The binder covered a largely helical face of Endonuclease III, a DNA repair enzyme, where exposed nonpolar side chains lay among polar loops. It was a 91-residue minibinder that met this surface mainly through its first and fourth helices and its C-terminal tail.

Target sequence: MKLRSPDIAKVYTVLSREFSKHRMPVVDLIEFQTNDPFKVLITTILSARTRDETTVAAAERLFGKINTPEDLRKIDLTELEKLIYPVGFYHEKAANLKRLPDILDNLFNGKIPDTVEELVKLPGVGRKTANLVVAVAFGKPAVCVDVHVHRIFNRLGYLKTRTPLETEMELRRSFPQKYWVTFNSYFVSFGQHTCFPVNPRCSECPVYDYCSRVGVKQKKTVLNRK

Starting binder sequence: SRSRLLRSLDALQDFYERQKERHPGNPQPLPQFVREFRREQGDDDELASALSVALEKLHEEYRKEHPGASDARVQEAAFTRLAYRLLIFSQ

Backbone model:
């Protein structure tokens, strides 16, 4: 079976037009600023699976008391949970934050590391979070790849990889850098609403004609495929 | 809406790439860059104005942190910090 090389610029354009979700006024997001790697790391951890407004409010409460790893070491877990409530998964996030000072001391001489490979050793930090931290705290361009991005790019036939890491590396090589900032949001939304892990809605897919549907088992859905 | 933010970031990214091609290794001074970007987007565009103000602040902060950095590096870092900061809250 031969993979087609989709016109990724057209796929990107279509998916950008299909995207419609917004959670917080943009002006408020721009005004929330810090370059401190410690605070960037914490805010990024809090933001996972959490609404923008909830993340900003929690970060503001937290940074009223916590400004260093030593402050995290000293605070009670219950008080930390209270500060970040109601961020998603706040029990787990609080527990991970409490572990952070010792791990930074033991592995990174008390400093926030500036590479993805080092950052993923921190509790609660996957590659997507690590890439965001590297970009925001250290100004290094990043390609954010999660399971949605990995699934979609393989289904399109743009690349053939086995892991999100391999997908990230291939996208860094071949995917136009002008899309690196925004594509993740478009593709994740597409994966959540159309290109499902199981039974993707190919009959309603706006990029059907550009997609090789690699590894997709189609039910007997019949629609315009012309 | 979120699509408006992403379209503005797309526009800023596209403008940034075009300026890099016109001025390889020797970027426009930031005030001129910002004025031209805002003119392209419309002087009344609230989002382009907010992005421009944030970019200027991040540019100055990065230059203070790295006084020996080239103008091209400072612009890249400031843009990267701005764009990805806004994406943190999109998860």
């Amino acid at each position: 079976m031969k993979l087609r090389s989709p016109d990724i610029a057209k796929v990107y354009t279509v998916l950008s037009r299909e995207f419609s979700k917004h959670r917080m006024p943009v002006v408020d997001l721009i005004e929330f600023q810090t370059n401190d790697p410690f605070k960037v790391l914490i805010t990024t951890i809090l933001s996972a699976r959490t609404r923008d407004e909830t993340t900003v409010a929690a970060a503001e409460r937290l940074f009223g008391k916590i400004n260093t790893p030593e402050d995290l070491r000293k605070i009670d877990l219950t008080e930390l949970e209270k500060l970040i409530y109601p961020v998603g998964f706040y029990h787990e996030k609080a527990a991970n934050l409490k572990r952070l000072p010792d791990i930074l001391d033991n592995l990174f001489n008390g400093k926030i590391p500036d590479t993805v490979e080092e950052l993923v050793k921190l509790p609660g930090v996957g590659r997507k979070t690590a890439n965001l931290v590297v970009a925001v705290a250290f100004g290094k361009p990043a390609v954010c790849v999660d399971v949605h991005v990995h699934r979609i790019f393989n289904r399109l036939g743009y690349l053939k990889t086995r892991t999100p890491l391999e997908t990230e590396m291939e996208l860094r090589r071949s995917f136009p850098q002008k899309y690196w900032v925004t594509f993740n949001s478009y593709f994740v939304s597409f994966g959540q609403h159309t290109c499902f892990p199981v039974n993707p809605r190919c009959s309603e897919c706006p990029v059907y004609d550009y997609c090789s549907r690699v590894g997709v088992k189609q039910k007997k859905t019949v629609l315009n495929r012309k | 809406s979120r699509s408006r933010l992403l379209r503005s970031l797309d526009a800023l990214q596209d403008f940034y790439e075009r300026q890099k091609e016109r001025h390889p290794g020797n970027p426009q001074p930031l005030p001129q860059f910002v004025r031209e970007f805002r003119r392209e987007q419309g002087d009344d565009d609230e989002l382009a104005s907010a992005l421009s103000v944030a970019l200027e602040k991040l540019h100055e902060e990065y230059r203070k942190e790295h006084p020996g950095a080239s103008d091209a590096r400072v612009q890249e870092a400031a843009f990267t910090r701005l764009a990805y900061r806004l994406l943190i809250f999109s998860q």

All structures were computed, and each change in binding reflects how a structure prediction model rated that mutant's interface rather than any measurement.

The first mutant combined R2Y and T80I. Binder R2, in helix 1, lay against target H22, while T80, in helix 4, rested on target A135, G139, K140 and P141. The pair ranked better and became the working design. Y2 now met target F19 and K21, and I80 kept the threonine's partners. An aromatic neighbor for F19 or a more hydrophobic cover for P141 could explain the gain.

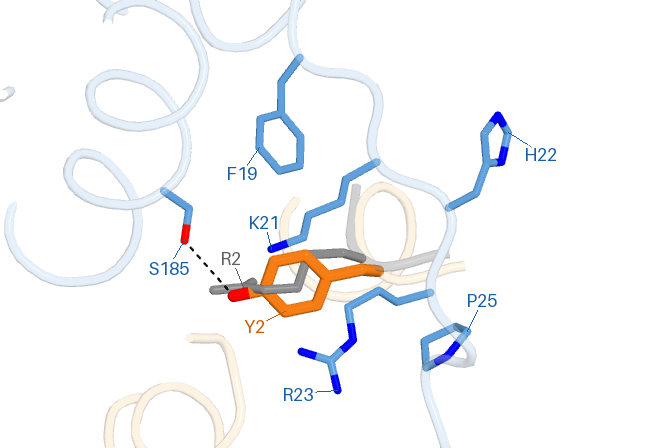
R2Y near target F19, K21 and H22, with the old side chain gray, the new one orange and the target's residues blue. The close-ups each come from a single predicted structure, whose polar contacts are dashed; the description keeps to bonds found in a majority of the models.

Q13A and I88L came next. Binder Q13 touched target K178, and I88, in helix 4, sat against target L132 and V136. The ranking stayed about the same, so neither was kept. A13 only grazed K178, and L88 turned toward target T44. The glutamine seemed dispensable, and leucine an adequate substitute for its isomer.

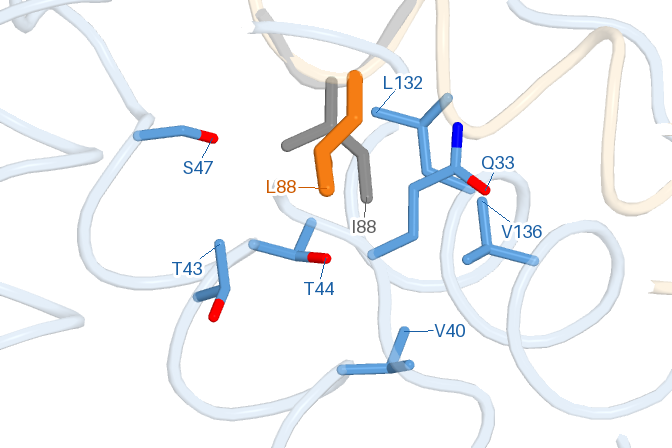
I88L among target T44, L132 and V136.

Another mutant carried V53E, F89A and S90N. Binder V53, in helix 3, had no lasting target contact. In the tail, F89 lay among target L29, F32, Q33, T43, D52, T55 and V56, and the backbone of S90 hydrogen-bonded to target K21. This combination ranked worse and was dropped. A89 retained only D52, N90 scarcely reached the target, and E53 stayed off it. Lost packing or a new charge within the binder might have been responsible.

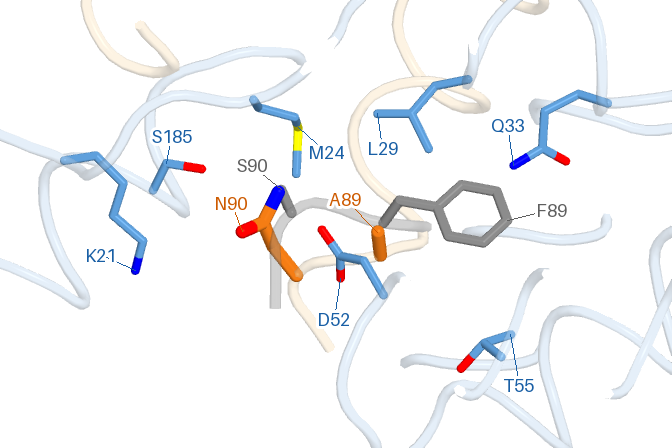
F89A and S90N with target K21, L29, D52 and T55.

F89A was then paired with L47I and R85G. Binder F89 held the same broad patch, L47 in helix 3 had no steady partner, and R85 in helix 4 touched target V136 and hydrogen-bonded to target Q33. The mutant ranked better, and all three mutations were carried forward. I47 reached target V26, G85 made little contact, and binder L82 and L86 engaged Q33. Removing bulk may have let helix 4 settle closer. The phenylalanine was evidently not essential, despite its many contacts.

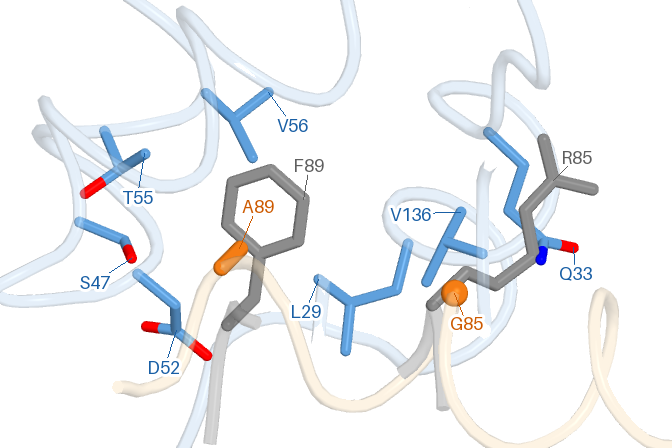
F89A and R85G near target L29, Q33, D52 and V136.

G85L and L86R altered neighbors in helix 4. Binder G85 skimmed target Q33 and V136, while L86 lay on target L29, I30 and Q33. The result ranked far worse and was discarded. The model could not place this binder with confidence, so any explanation is tentative: leucine may have crowded position 85, or arginine may have put a charge against nonpolar side chains.

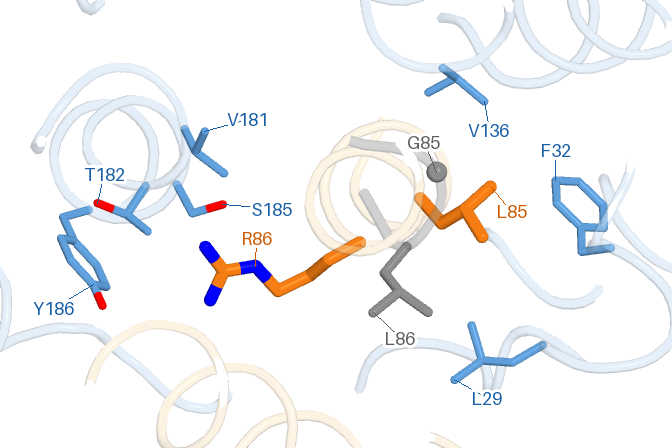
L86R and G85L with target L29, F32 and V136.

In the L9T and A89L mutant, the outgoing binder residues were L9, which brushed target V181 and T182, and A89, which touched target D52. It ranked worse and was set aside. T9 met T182, and L89 recovered target L29, F32, T55 and V56. Refilling that patch did not secure a gain, although a polar threonine may separately have weakened the packing of helix 1.

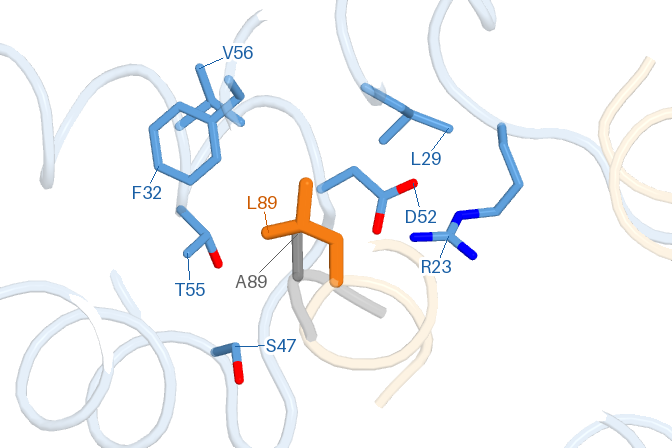
A89L beside target L29, F32, T55 and V56.

L86M was tested with S90N. Binder L86 covered target L29, I30 and Q33, and S90 bonded to target R23 through its backbone. Ranking better, this mutant became the working design. M86 kept the leucine's partners, and N90 hydrogen-bonded to target K21 and R23. Flexible methionine may have fitted the patch more closely, or the amide may have secured the tail. Both F89A and S90N had now appeared in improved designs, casting suspicion on V53E in the earlier loss.

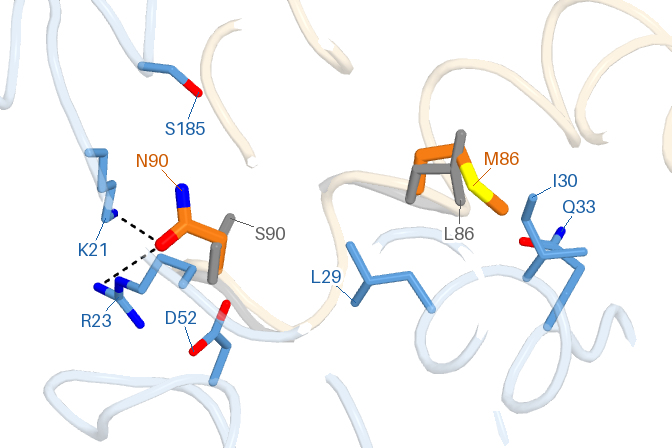
L86M and S90N near target K21, R23, L29 and I30.

The single mutation L58H replaced a binder leucine in helix 3 that only just reached target Q33 and N35. It ranked better and was retained. H58 hydrogen-bonded to Q33, while binder A54, F79 and M86 picked up target I30, V181 and V26, respectively. With no accompanying mutation, the gain belonged to histidine, probably because a polar ring suited these amide neighbors better than leucine did.

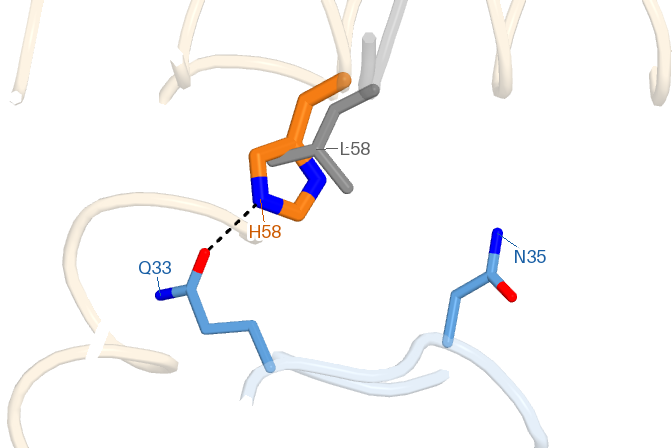
L58H beside target Q33 and N35.

L5M, A50E and E61K followed. Binder L5 rested on target V26; in helix 3, A50 lightly touched target V26 and I30, and E61 grazed target N35. The trio ranked worse, leaving the working design unchanged. K61 bonded to N35 and M5 moved to target L29, but E50 found no stable partner and the binder shifted, losing several helix 1 contacts. The altered charges on helix 3 may have disturbed its seating.

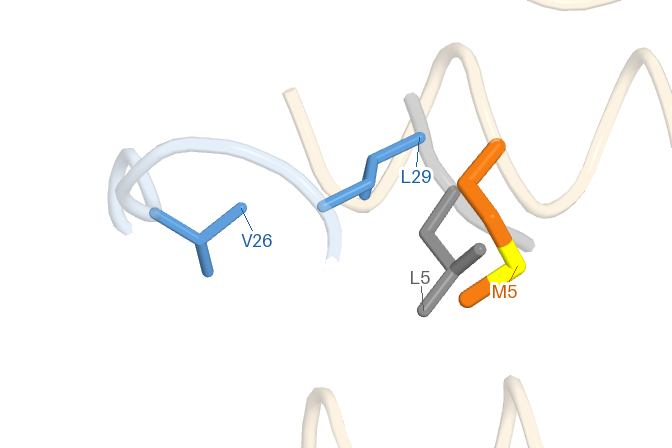
L5M with target V26 and L29.

E61R was combined with I88S. Binder E61 was marginal to target N35, whereas I88 packed against target T43, L132 and V136. This mutant ranked far worse and was rejected. R61 bonded to N35, S88 kept only L132, and the binder shifted again. Serine probably left a hydrophobic site underfilled, although both shifted mutants also shared a positive charge at position 61.

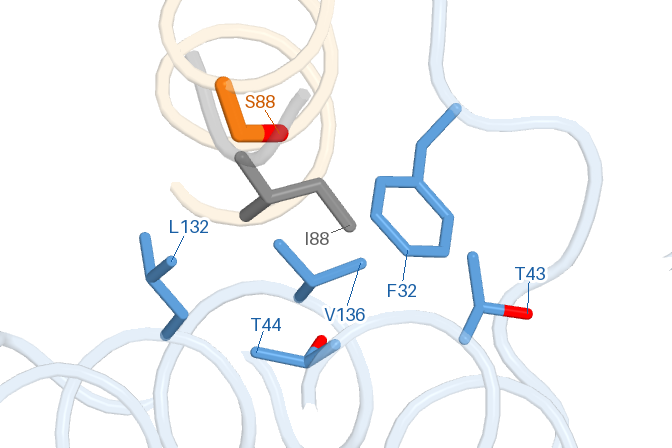
I88S among target T43, L132 and V136.

L5M returned alongside Y84F. Binder L5 touched target V26, and Y84, in helix 4, lay on target A135, A142 and V181 while hydrogen-bonding to the backbone of target A142 and W180. The ranking was essentially unchanged, and the working design stood. M5 stayed on V26, and F84 preserved the packing without the hydrogen bonds. The tyrosine hydroxyl therefore appeared to add little.

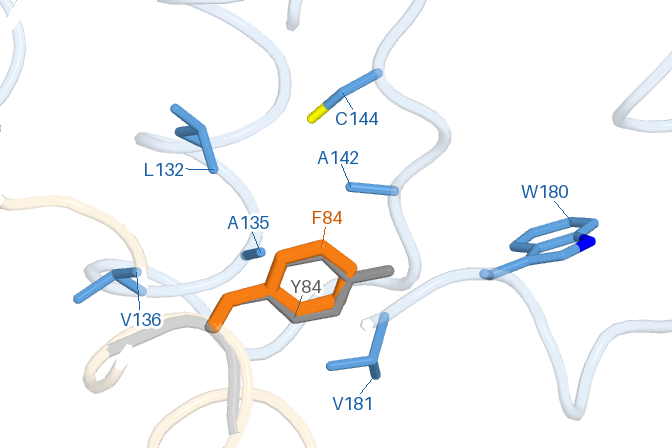
Y84F near target A135, A142, W180 and V181.

Y62A and F79Y changed two aromatic binder residues: Y62 barely reached target F138, and F79 leaned on target V181. Together they ranked worse and were not adopted. A62 lost touch with the target, Y79 largely withdrew from V181, and binder R73, R81 and Y84 each lost a contact. The added hydroxyl may have been awkward beside valine, or Y62 may have supported the binder's fold.

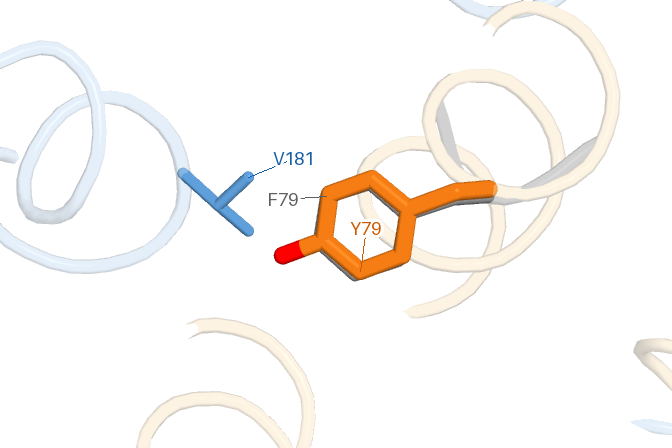
F79Y beside target V181.

G85W and N90W introduced two tryptophans. Binder G85 lay just within reach of target Q33 and V136, while N90 touched target D52 and hydrogen-bonded to target K21 and the T50 backbone. The double mutant ranked far worse and was abandoned. W85 contacted a broad patch including target F32, V40 and V136, but W90 lost the hydrogen bonds, and binder A54 and M86 lost target I30 and V26. As with leucine, bulk at position 85 may have wedged the surfaces apart, though neither substitution was tested alone.

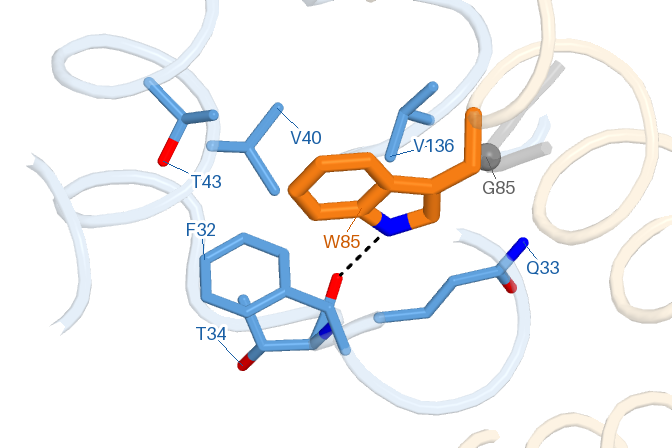
G85W among target F32, Q33, T34, V40 and V136.

R73N, I80V and Q91F were made together. Binder R73 bonded to the backbone of target G139, I80 covered target A135 and G139 through P141, and the terminal Q91 hydrogen-bonded to target T44, S47, R49 and T129. The mutant ranked worse, so the old residues stayed. V80 kept the same partners, N73 had no steady one, and F91 packed on target K128, L132 and C144 without hydrogen bonds. Losing polar anchors at both ends of helix 4 was a plausible cause.

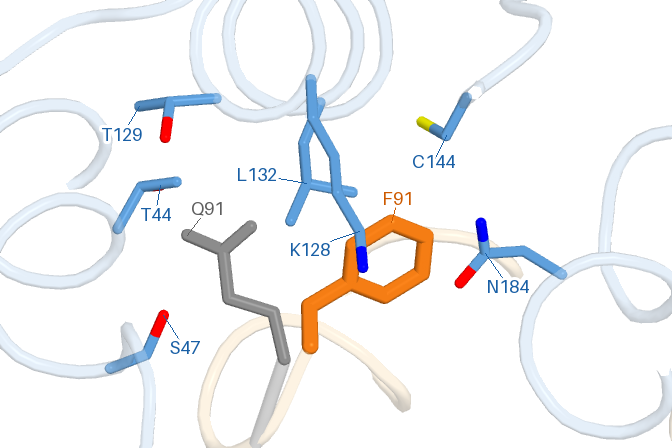
Q91F near target S47, K128, T129, L132 and C144.

A50R, M86A and N90S formed another combination. Binder A50 skirted target V26 and I30, M86 covered target V26, L29 and I30, and N90 bonded to target K21 and T50. It ranked worse and was not kept. R50 formed a salt bridge with target E31, but A86 and S90 made only glancing contacts. The new ion pair apparently could not offset the lost packing and hydrogen bonds.

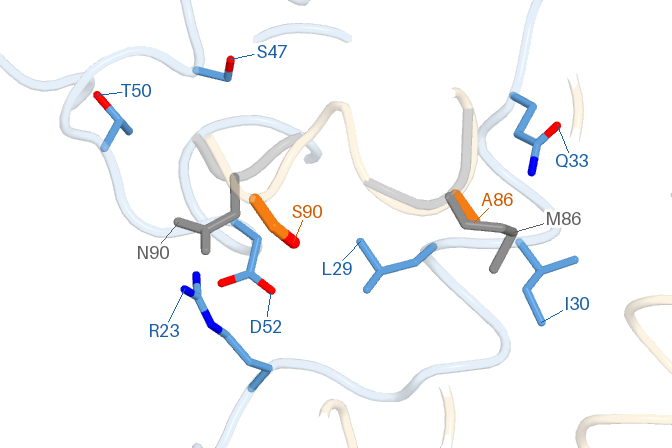
N90S and M86A near target R23, L29, I30 and D52.

Q13A was revisited with Y84Q. Binder Q13 touched target K178, and Y84 spanned target A135, A142 and V181, with hydrogen bonds to the target backbone. This pair ranked far worse and was also left out. A13 still met K178, and Q84 kept a bond to A142 but lost target V181 and W180. Since Q13A and Y84F had each appeared in mutants of unchanged rank, loss of the aromatic ring was the likeliest cause.

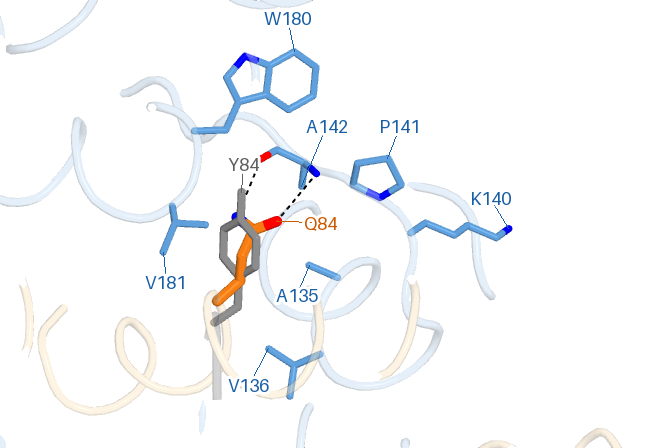
Y84Q with target A135, A142, W180 and V181.

The best design overall was thus the one completed by L58H, carrying R2Y, L47I, L58H, T80I, R85G, L86M, F89A and S90N. It ranked far better than the start, and its interface was predicted with confidence.

Final binder sequence: SYSRLLRSLDALQDFYERQKERHPGNPQPLPQFVREFRREQGDDDEIASALSVALEKHHEEYRKEHPGASDARVQEAAFIRLAYGMLIANQ

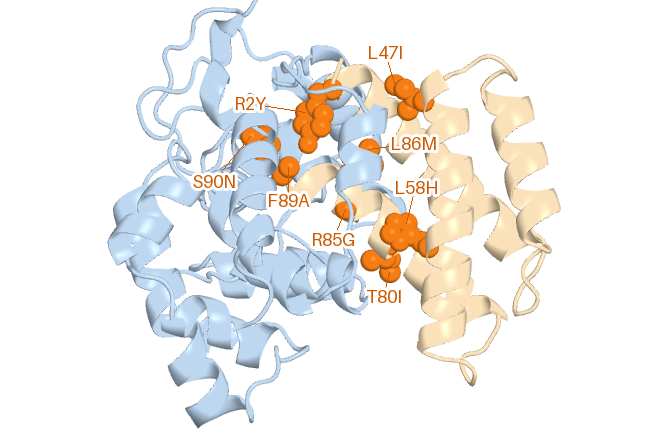
The whole final complex, with the target pale blue, the binder pale orange and side chains that differ from the start shown as orange spheres.

Against this target, the predictions favored a closely seated, mostly hydrophobic helix 4: an aromatic ring at binder position 84 beside target A135, A142 and V181, phenylalanine at 79, methionine at 86 over target V26, L29 and I30, and isoleucine or leucine at 88. Polar groups suited the margins, with histidine at binder position 58 facing target Q33 and amides at 90 and 91 securing the tail. In helix 1, binder Y2 lay against target F19, and D10 bonded to target Y12, T182 and Y186, though its importance was never tested.

Because most mutations came in groups, the cautions are inferences. The predictions favored keeping binder positions 85 and 89 small, and avoiding glutamine at 84, arginine or alanine at 86, serine at 88 and positive charge at 61. Extra contacts from a larger side chain were, by themselves, a poor guide to predicted binding.